A binder for this site on thioredoxin from Trapa has to cover exposed hydrophobic side chains while also accommodating the loop backbone and charged residues beside them. Burying nonpolar surface is generally favorable, but polar groups that lose their water need new partners. The binder here is an antibody Fv. Every structure and binding outcome described is a computed prediction, and none is measured.

Target sequence: MSAQEVQDLVRGERNVPLIIDFYATWCGPCILMAQELEMLAVQYESNAMIVKVDTDDEYEFARDMQVRGLPTLYFISPDPNKEAIRTEGLVPIQMMRDIIDNEM

Starting design: VH: QVQLVQSGAEVKKPGSSVKVSCKVSGGTFSYHNTNWVRQAPGQGLEWMGRIFAGVDLTNYAQKFQGRVTITADESTSTAYMELSSLRSEDTAVYYCAREYHFRYFEIWGQGTMVTVSS VL: DIQMTQSPSSLSASVGDRVTITCQASQDDVDYVNWYQHKPGKAPNLLISDTSTLQTGVPSRFSGSGSGTHFTFTISSLQPEDIATYYCQHNYRFKHWTFGQGTKLEIK

This is the structural model for those sequences.
């Protein structure tokens, strides 16, 4: 997904959390996390939006989002008053579920 | 406490190959990048490449592409760096290092001296 | 590829002196550098990550700053145990690790 498409989702109205995965195709930990994110996407099909940003294609956007390590996840609530939650490195799928269920 | 322990010093002839090992103890191996860095006498630090053992994925510095092979054995928590077609300028101390999420090298092995001479 | 150029390549200073080492990137999209201390016969040691973040256990006399293409590493009051070669480092676009050529620090 392009930087503009993602920025439109962040600024737009949603009724579900937005999860942004900053990754690269040559990033080993990112490959493992992509498998877990696919399972998460099936589980939360109607209850979360999960999008991916390739840092090779969108490095300037990743930099603007303060992405300093890979992979990086952002969890953005539909409630504009809640702060985004950010993780770096491999995150177990249960931790991702807990964030979606309890913090968004 | 995580430690990286490397194999012992080696003396090699030009044209041969060397394989250095790096065993990770006291922590997980498969879910962290392991990097290889060398320092020739009187020279600075030089990144050679990395492996992520969890999916057996390697990335190499352009200078070493075609001569370096980095491998891992998850069952022994050990990474290997093999450098082929050795020349005298490959004489160096070779380090392995554990990476923190593509941001920096947090833990280093003790180094392995490789001497290439006739 | 990116080049990281350190200045000076070597220096001598007295105990108690303020020491400054610079690192210049060849590309303007470098957001941060890390700083390592390397003593002969030992492995390199991370002192500062992300330009200015002091690692646990590193004395407060060490500091870093900078942005864009210009980064600075400072020892506010040089101690005898600070004799080493110092390297800046960057991971260009997450792909390739590059070290500066090093700065050898000696005590007069």
């Amino acid at each position: 997904m392009s930087a503009q498409e993602v920025q439109d989702l962040v600024r737009g109205e949603r009724n579900v959390p937005l999860i942004i995965d900053f990754y690269a195709t040559w990033c080993g930990p990112c490959i493992l996390m992509a498998q877990e994110l696919e399972m998460l996407a099936v589980q939360y099909e109607s209850n979360a939006m999960i999008v991916k940003v390739d840092t090779d294609d969108e490095y300037e956007f990743a930099r603007d989002m303060q992405v300093r390590g890979l992979p990086t996840l952002y969890f953005i609530s539909p409630d504009p008053n809640k702060e985004a939650i950010r993780t770096e490195g491999l995150v177990p799928i249960q931790m991702m579920r807990d964030i979606i269920d309890n913090e968004m | 406490q995580v430690q990286l322990v490397q194999s012992g010093a080696e003396v090699k002839k030009p044209g041969s190959s060397v394989k250095v090992s790096c065993k990770v103890s006291g922590g997980t191996f498969s879910y962290h990048n392991t990097n290889w860095v060398r320092q020739a006498p009187g020279q600075g630090l030089e990144w050679m490449g990395r492996i992520f053992a969890g999916v057996d994925l390697t990335n190499y510095a352009q200078k070493f592409q075609g001569r370096v092979t980095i491998t891992a054995d998850e069952s022994t928590s050990t990474a290997y760096m093999e450098l082929s077609s050795l020349r005298s300028e490959d004489t160096a101390v070779y380090y392995c290092a554990r990476e923190y999420h593509f941001r920096y090298f947090e833990i280093w092995g003790q180094g392995t001296m490789v001497t290439v001479s006739s | 590829d990116i080049q990281m150029t350190q200045s000076p390549s070597s220096l001598s200073a007295s105990v108690g002196d303020r020491v400054t080492i610079t690192c210049q990137a060849s590309q303007d999209d470098v957001d941060y550098v890390n700083w390592y201390q390397h003593k002969p016969g030992k492995a390199p040691n991370l002192l500062i990550s992300d330009t200015s973040t002091l690692q646990t256990g590193v004395p407060s006399r060490f500091s870093g700053s900078g942005s864009g293409t210009h980064f600075t590493f400072t020892i506010s009051s040089l101690q005898p145990e600070d004799i080493a070669t110092y390297y800046c480092q960057h991971n260009y676009r997450f792909k390739h690790w590059t070290f500066g050529q090093g700065t050898k620090l000696e005590i007069k």

Numbering is sequential along each chain. Binder residues are marked heavy-chain or light-chain, and all others are the target's.

In the starting design, which serves as the current lead, heavy-chain Tyr31, Phe52, Val55, Leu57 and Phe102 gather around the target's stretch from Trp26 to Leu32. Heavy-chain His101 makes a backbone-to-backbone hydrogen bond with Leu70, and light-chain Phe94 lies among Trp26, Thr55, Tyr59 and the loop from Val67 to Leu70. Salt bridges join heavy-chain Arg103 to Glu88 and light-chain Lys95 to Asp56.

With tyrosine in place of heavy-chain Phe52 and proline in place of light-chain Lys95, modelled binding moves sharply downward from the current lead. The phenylalanine rests on Gly28, Pro29 and Leu32, and the lysine lies against Trp26 while pairing with Asp56. The variant cannot be placed reliably on the target, so its contacts are unknown and neither substitution can be singled out.

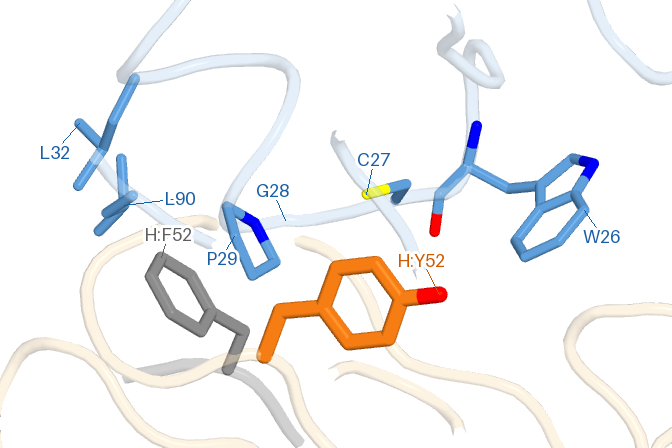
Tyrosine (orange) in place of heavy-chain Phe52 (gray), overlaid on the lead's pose, with target residues including Gly28, Pro29 and Leu32 in blue. The close-ups each come from a single predicted structure, whose polar contacts are dashed; the description keeps to bonds found in a majority of the models.

The variant with isoleucine in place of heavy-chain Leu57 and tryptophan in place of heavy-chain Phe102 shows a large loss of predicted affinity against the lead. Isoleucine keeps Trp26 and adds Gly28. The phenylalanine touches Trp26, Cys27, Pro29 and Leu70, whereas tryptophan trades Pro29 for Gly69 and hydrogen-bonds to the Leu70 backbone. Heavy-chain His101 loses its own bond to Leu70, so the larger ring may gain one interaction at the cost of another.

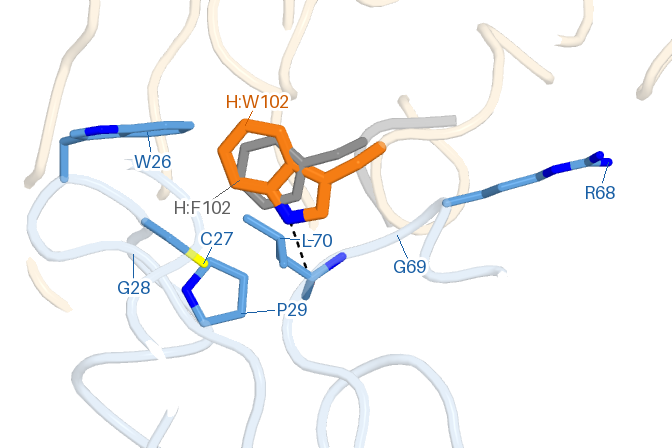
Tryptophan in place of heavy-chain Phe102, with target Trp26, Cys27, Pro29, Gly69 and Leu70.

Glycine in place of heavy-chain Ser30, with histidine in place of heavy-chain Phe102, yields a binder predicted to grip less firmly than the lead. The serine has no stable contact, and glycine only grazes Leu32. Histidine holds Cys27 and Leu70 but gives up Trp26 and Pro29, while light-chain Phe94 loses Gly69. Packing lost with little in return may account for the decline.

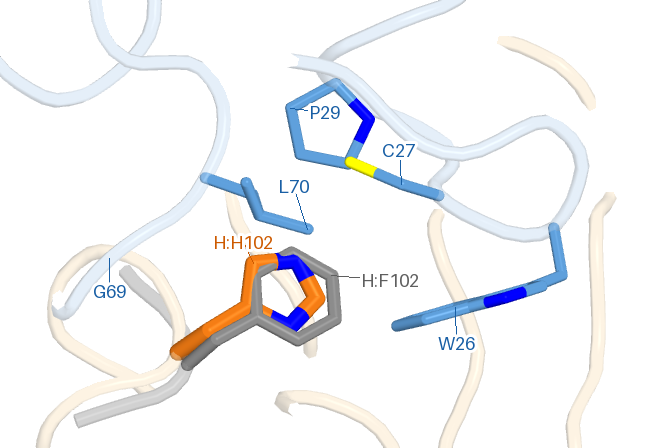
Histidine in place of heavy-chain Phe102, with target Trp26, Cys27, Pro29 and Leu70.

Per the model, binding after leucine in place of heavy-chain Phe102 and lysine in place of light-chain Tyr32 moves downward relative to the lead. Leucine retains Trp26 and Leu70 but misses Cys27 and Pro29. The tyrosine lies against Arg68, which lysine hardly reaches, perhaps because both are positively charged. Either change could contribute.

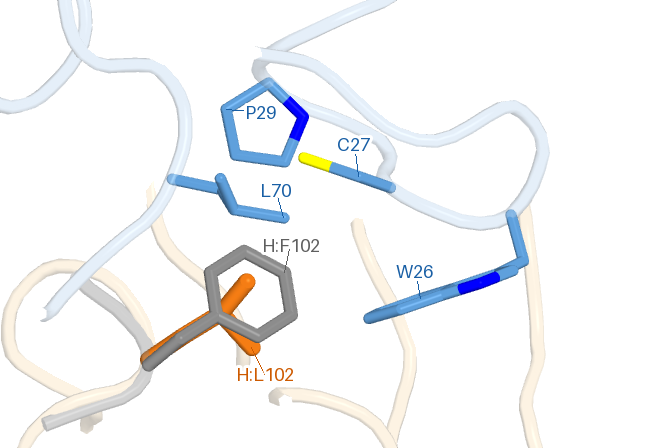
Leucine in place of heavy-chain Phe102, with target Trp26, Cys27, Pro29 and Leu70.

A variant carrying tyrosine in place of heavy-chain Phe52 and threonine in place of light-chain Arg93 gives a large predicted affinity loss. Tyrosine meets Gly28, Pro29 and Leu32 just as the lead's phenylalanine does, and threonine keeps the arginine's contact with Tyr59. The contacts do not explain the result, although a hydroxyl could be costly to bury on this nonpolar patch.

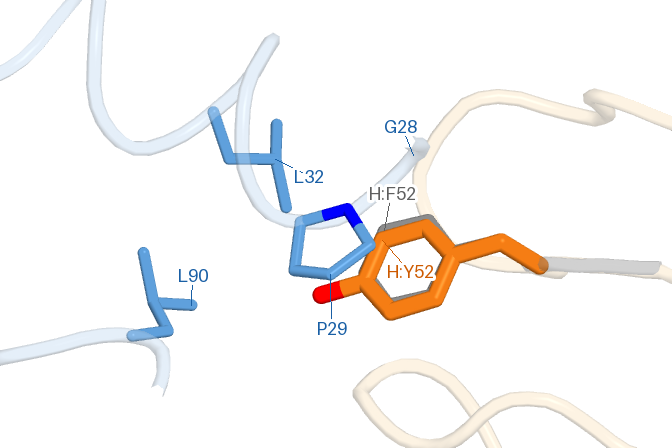
Tyrosine in place of heavy-chain Phe52, with target Gly28, Pro29, Leu32 and Leu90.

Tryptophan in place of both light-chain Asp31 and light-chain Arg93 yields a binder expected to hold far less firmly than the lead. The positions keep their respective partners, Arg63 and Tyr59, but light-chain Phe94 comes away from Thr55 and Tyr59. The bulky rings may unsettle that neighbor, and a negative charge beside Arg63 is also gone.

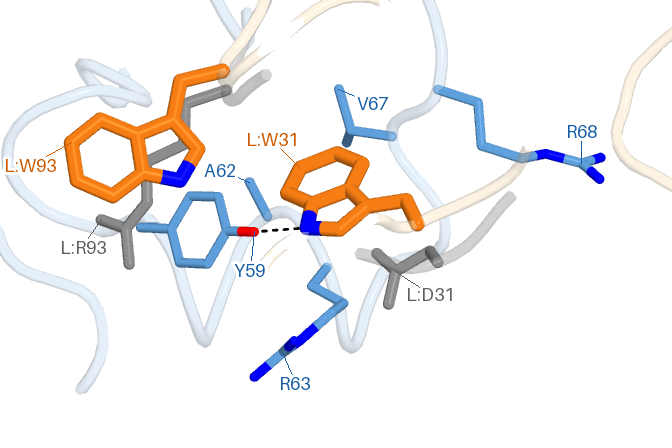
Tryptophans in place of light-chain Asp31 and Arg93, with target Tyr59, Arg63 and Arg68.

With asparagine in place of heavy-chain Phe102 and serine in place of light-chain Thr53, computed binding falls below the lead's. The light-chain position has no lasting contact before or after. Asparagine exchanges all the phenylalanine's packing for Gly69 alone, and heavy-chain His101 loses its bond to Leu70. These largely uncompensated losses are a plausible cause.

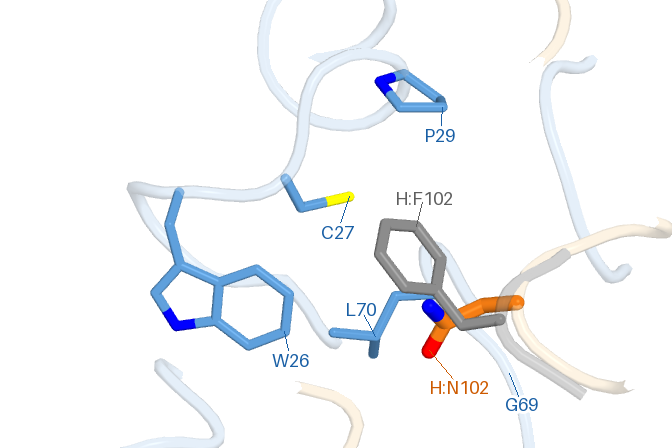
Asparagine in place of heavy-chain Phe102, with target Trp26, Pro29, Gly69 and Leu70.

The variant with proline in place of heavy-chain Gly54 and glutamine in place of heavy-chain Phe102 loses predicted affinity relative to the lead. Proline, like glycine, only brushes Leu32. Glutamine retains just Leu70 and hydrogen-bonds to its backbone. Meanwhile heavy-chain His101 loses its bond there, and heavy-chain Val55 leaves Gly28 and Ile31, possibly because the adjacent proline reshapes its loop.

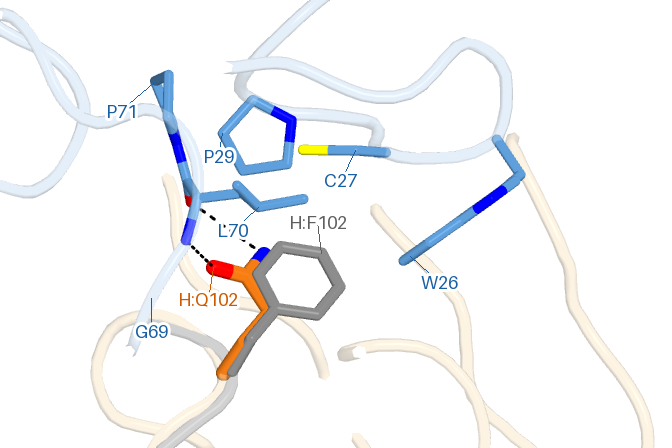
Glutamine in place of heavy-chain Phe102, with target Trp26, Pro29, Leu70 and Pro71.

Leucine in place of heavy-chain Phe52, with proline in place of light-chain Asp29, yields a binder whose modelled grip is much weaker than the lead's. The original ring covers Gly28, Pro29 and Leu32, while the aspartate only skims Tyr59 and Arg63. No dependable bound arrangement emerges for the variant, leaving no new contacts to interpret.

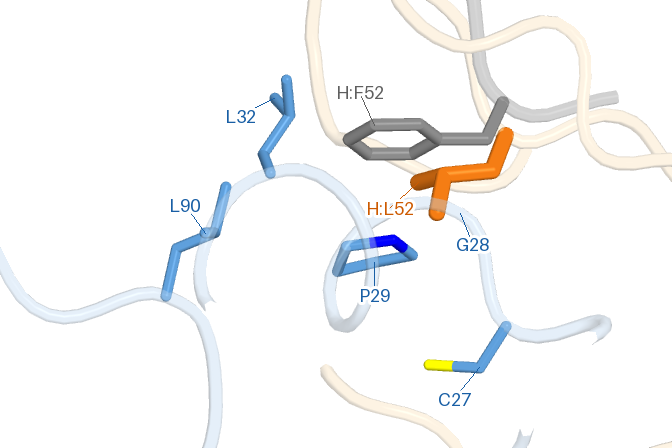
Leucine in place of heavy-chain Phe52, overlaid on the lead's pose, with target Gly28, Pro29 and Leu32.

Per the model, asparagine in place of heavy-chain Phe52 and isoleucine in place of heavy-chain Val55 move binding steeply downward from the lead. Asparagine makes only glancing contact with Gly28 and Pro29 and loses Leu32. Isoleucine keeps the valine's Gly28 but not Ile31 or Leu32. Heavy-chain Tyr31 also loses Leu90, and heavy-chain Phe102 loses Pro29, suggesting a broad loosening of hydrophobic packing.

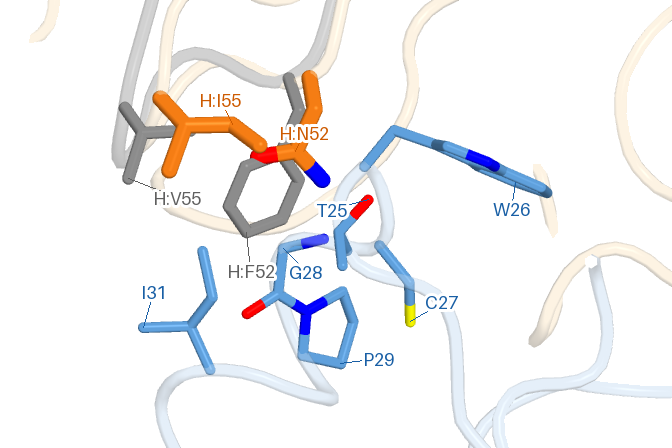
Asparagine and isoleucine in place of heavy-chain Phe52 and Val55, with the lead overlaid on the new pose near target Trp26, Gly28, Pro29 and Ile31.

A variant with serine in place of heavy-chain Tyr31 and histidine in place of light-chain Lys95 shows a large loss in computed affinity. In the lead, the tyrosine covers Leu32 and Leu90, and the lysine engages Trp26 and Asp56. Serine is much smaller and histidine mostly uncharged, so both interactions may suffer, but the variant's placement is too uncertain to tell.

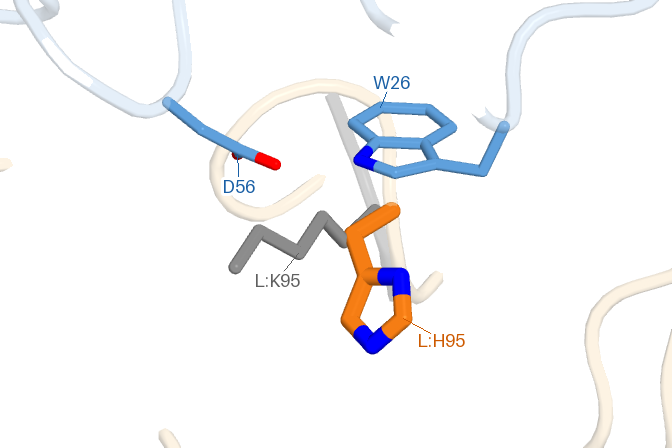
Histidine in place of light-chain Lys95, overlaid on the lead's pose, with target Trp26 and Asp56.

Isoleucine in place of heavy-chain Phe52, with serine in place of heavy-chain Phe102, yields a binder predicted to grip about as firmly as the lead. Isoleucine keeps Gly28 and trades Pro29 and Leu32 for Trp26 and Ile31, while serine touches only Leu70. Heavy-chain Tyr31 exchanges Leu90 for Ile31, heavy-chain Val55 loses Gly28 and Leu32, and heavy-chain Asn33 gains hydrogen bonds to the backbone of Trp26 and Gly28. This rearrangement seems to make up for both missing rings. The current lead is retained.

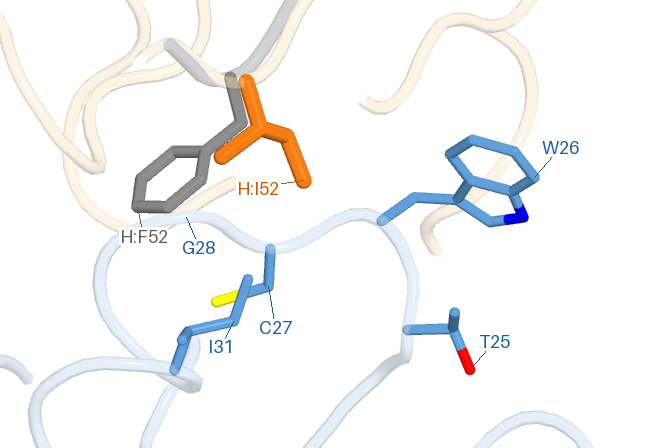
Isoleucine in place of heavy-chain Phe52, with the lead overlaid on the new pose near target Trp26, Gly28 and Ile31.

With glutamate in place of heavy-chain Tyr31 and asparagine in place of light-chain Lys95, modelled binding drops far below the lead's. A charge replaces the ring that lies on Leu32 and Leu90, and a neutral amide replaces the partner of Asp56. Either could be unfavorable, though there is no trustworthy complex in which to check.

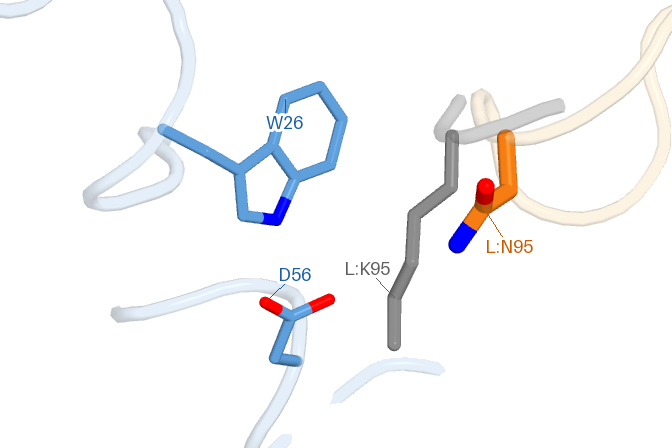
Asparagine in place of light-chain Lys95, with target Trp26 and Asp56.

The variant with glycine in place of heavy-chain Phe102 and tyrosine in place of light-chain Phe94 gains predicted affinity over the lead. Tyrosine keeps the old ring's contacts, adds Ala62 and hydrogen-bonds to the Val67 backbone, presumably through its hydroxyl. Glycine gives up the phenylalanine's packing and only grazes Arg68 and Gly69. Heavy-chain His101 loses its bond to Leu70 and heavy-chain Arg103 leaves Gly69, but light-chain Asp50 forms a salt bridge with Arg68.

The new polar interactions appear to outweigh the losses, although the effects of the two substitutions cannot be separated. Both are carried forward, and this variant becomes the current lead.

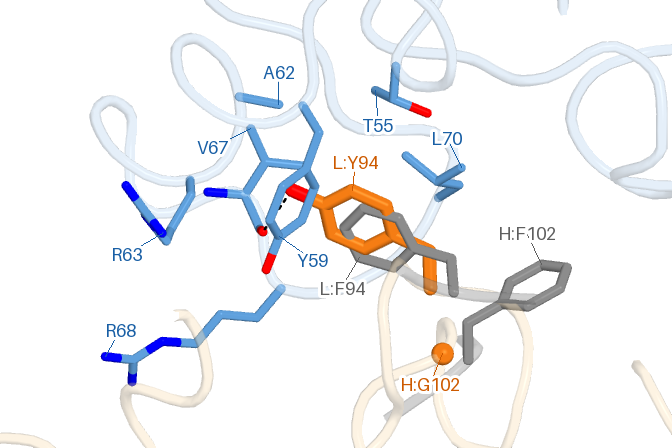
Tyrosine in place of light-chain Phe94 and glycine in place of heavy-chain Phe102, with target Tyr59, Val67, Arg68 and Leu70.

Lysine in place of heavy-chain Leu57, with aspartate in place of heavy-chain Glu99, yields a binder expected to grip more firmly than the new lead. Leucine touches only Trp26, whereas lysine also reaches Gly28 and Ile31, perhaps by laying its long hydrocarbon stem along the surface. Neither acidic residue contacts the target consistently, but an indirect effect on the loop remains possible. Both substitutions join the current lead.

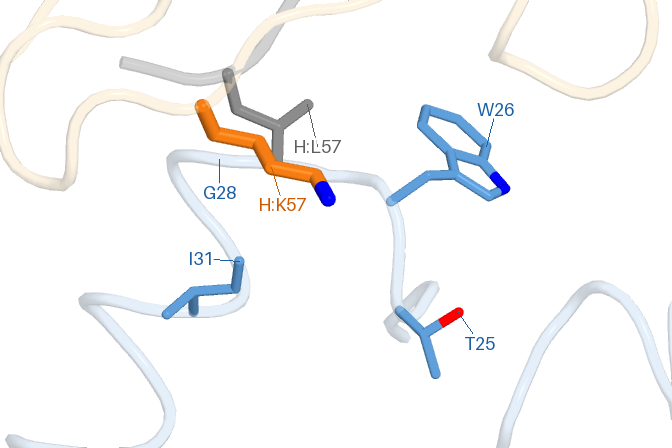
Lysine in place of heavy-chain Leu57, with target Thr25, Trp26, Gly28 and Ile31.

Per the model, binding after asparagine in place of heavy-chain Phe52 and tryptophan in place of light-chain Lys95 moves sharply downward from this lead. The phenylalanine here spans Gly28, Pro29, Leu32 and Leu90, of which asparagine keeps only Gly28. Tryptophan, like the lysine, lies against Trp26. Heavy-chain Lys57 loses Gly28, heavy-chain His101 loses Glu88, and heavy-chain Asn59 loses a hydrogen bond to the Trp26 backbone. Poorer nonpolar coverage, added bulk or both may be responsible.

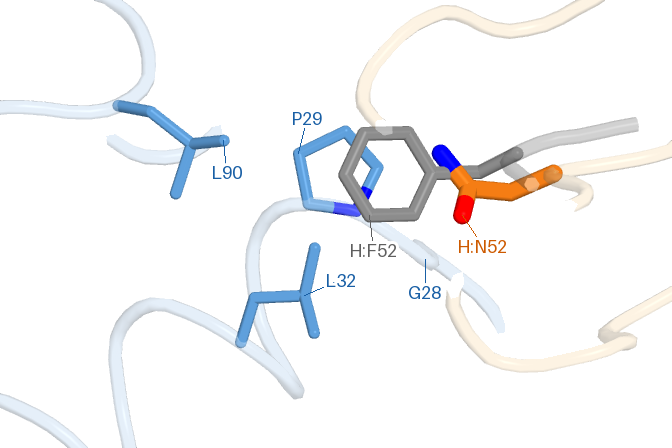
Asparagine in place of heavy-chain Phe52, with target Gly28, Pro29, Leu32 and Leu90.

The best design overall differs from the start by heavy-chain Lys57, Asp99 and Gly102 and light-chain Tyr94. It is predicted to bind better than the start, and its interface is modelled with confidence.

Final design: VH: QVQLVQSGAEVKKPGSSVKVSCKVSGGTFSYHNTNWVRQAPGQGLEWMGRIFAGVDKTNYAQKFQGRVTITADESTSTAYMELSSLRSEDTAVYYCARDYHGRYFEIWGQGTMVTVSS VL: DIQMTQSPSSLSASVGDRVTITCQASQDDVDYVNWYQHKPGKAPNLLISDTSTLQTGVPSRFSGSGSGTHFTFTISSLQPEDIATYYCQHNYRYKHWTFGQGTKLEIK

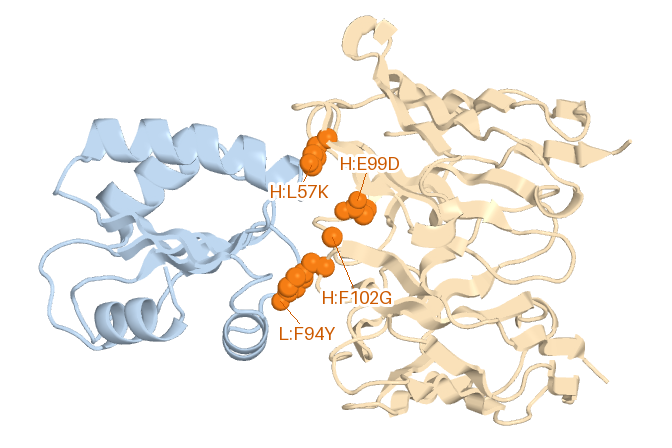
The final complex, with the target in pale blue, the binder in pale orange and the side chains that differ from the start as orange spheres.

The predictions favor hydrophobic cover over the target's Gly28, Pro29, Ile31, Leu32 and Leu90, supplied by heavy-chain Tyr31, Phe52 and Val55. Around Trp26 they favor long side chains, as in heavy-chain Lys57 and light-chain Lys95, with heavy-chain Asn59 bonding to the target backbone. At light-chain position 94 they favor an aromatic ring that can also hydrogen-bond to Val67, tested together with glycine at heavy-chain position 102. Complementary charges complete the modelled interface: light-chain Asp31 pairs with Arg63, light-chain Asp50 with Arg68, and heavy-chain Arg103 with Glu88, although it also sits near the like charge of Arg68. Light-chain Tyr32 both rests on Arg68 and hydrogen-bonds to it.

The predictions disfavor tyrosine, leucine or asparagine at heavy-chain position 52, where isoleucine only draws level within a rearranged interface. They also weigh against variants that replace heavy-chain Tyr31 or light-chain Lys95, or that put tryptophan at both light-chain positions 31 and 93. Heavy-chain position 102 needs no ring, but its replacements match or beat the lead only where new polar contacts appear elsewhere. Because every variant carries a pair of substitutions, these preferences are best supported in the combinations tested.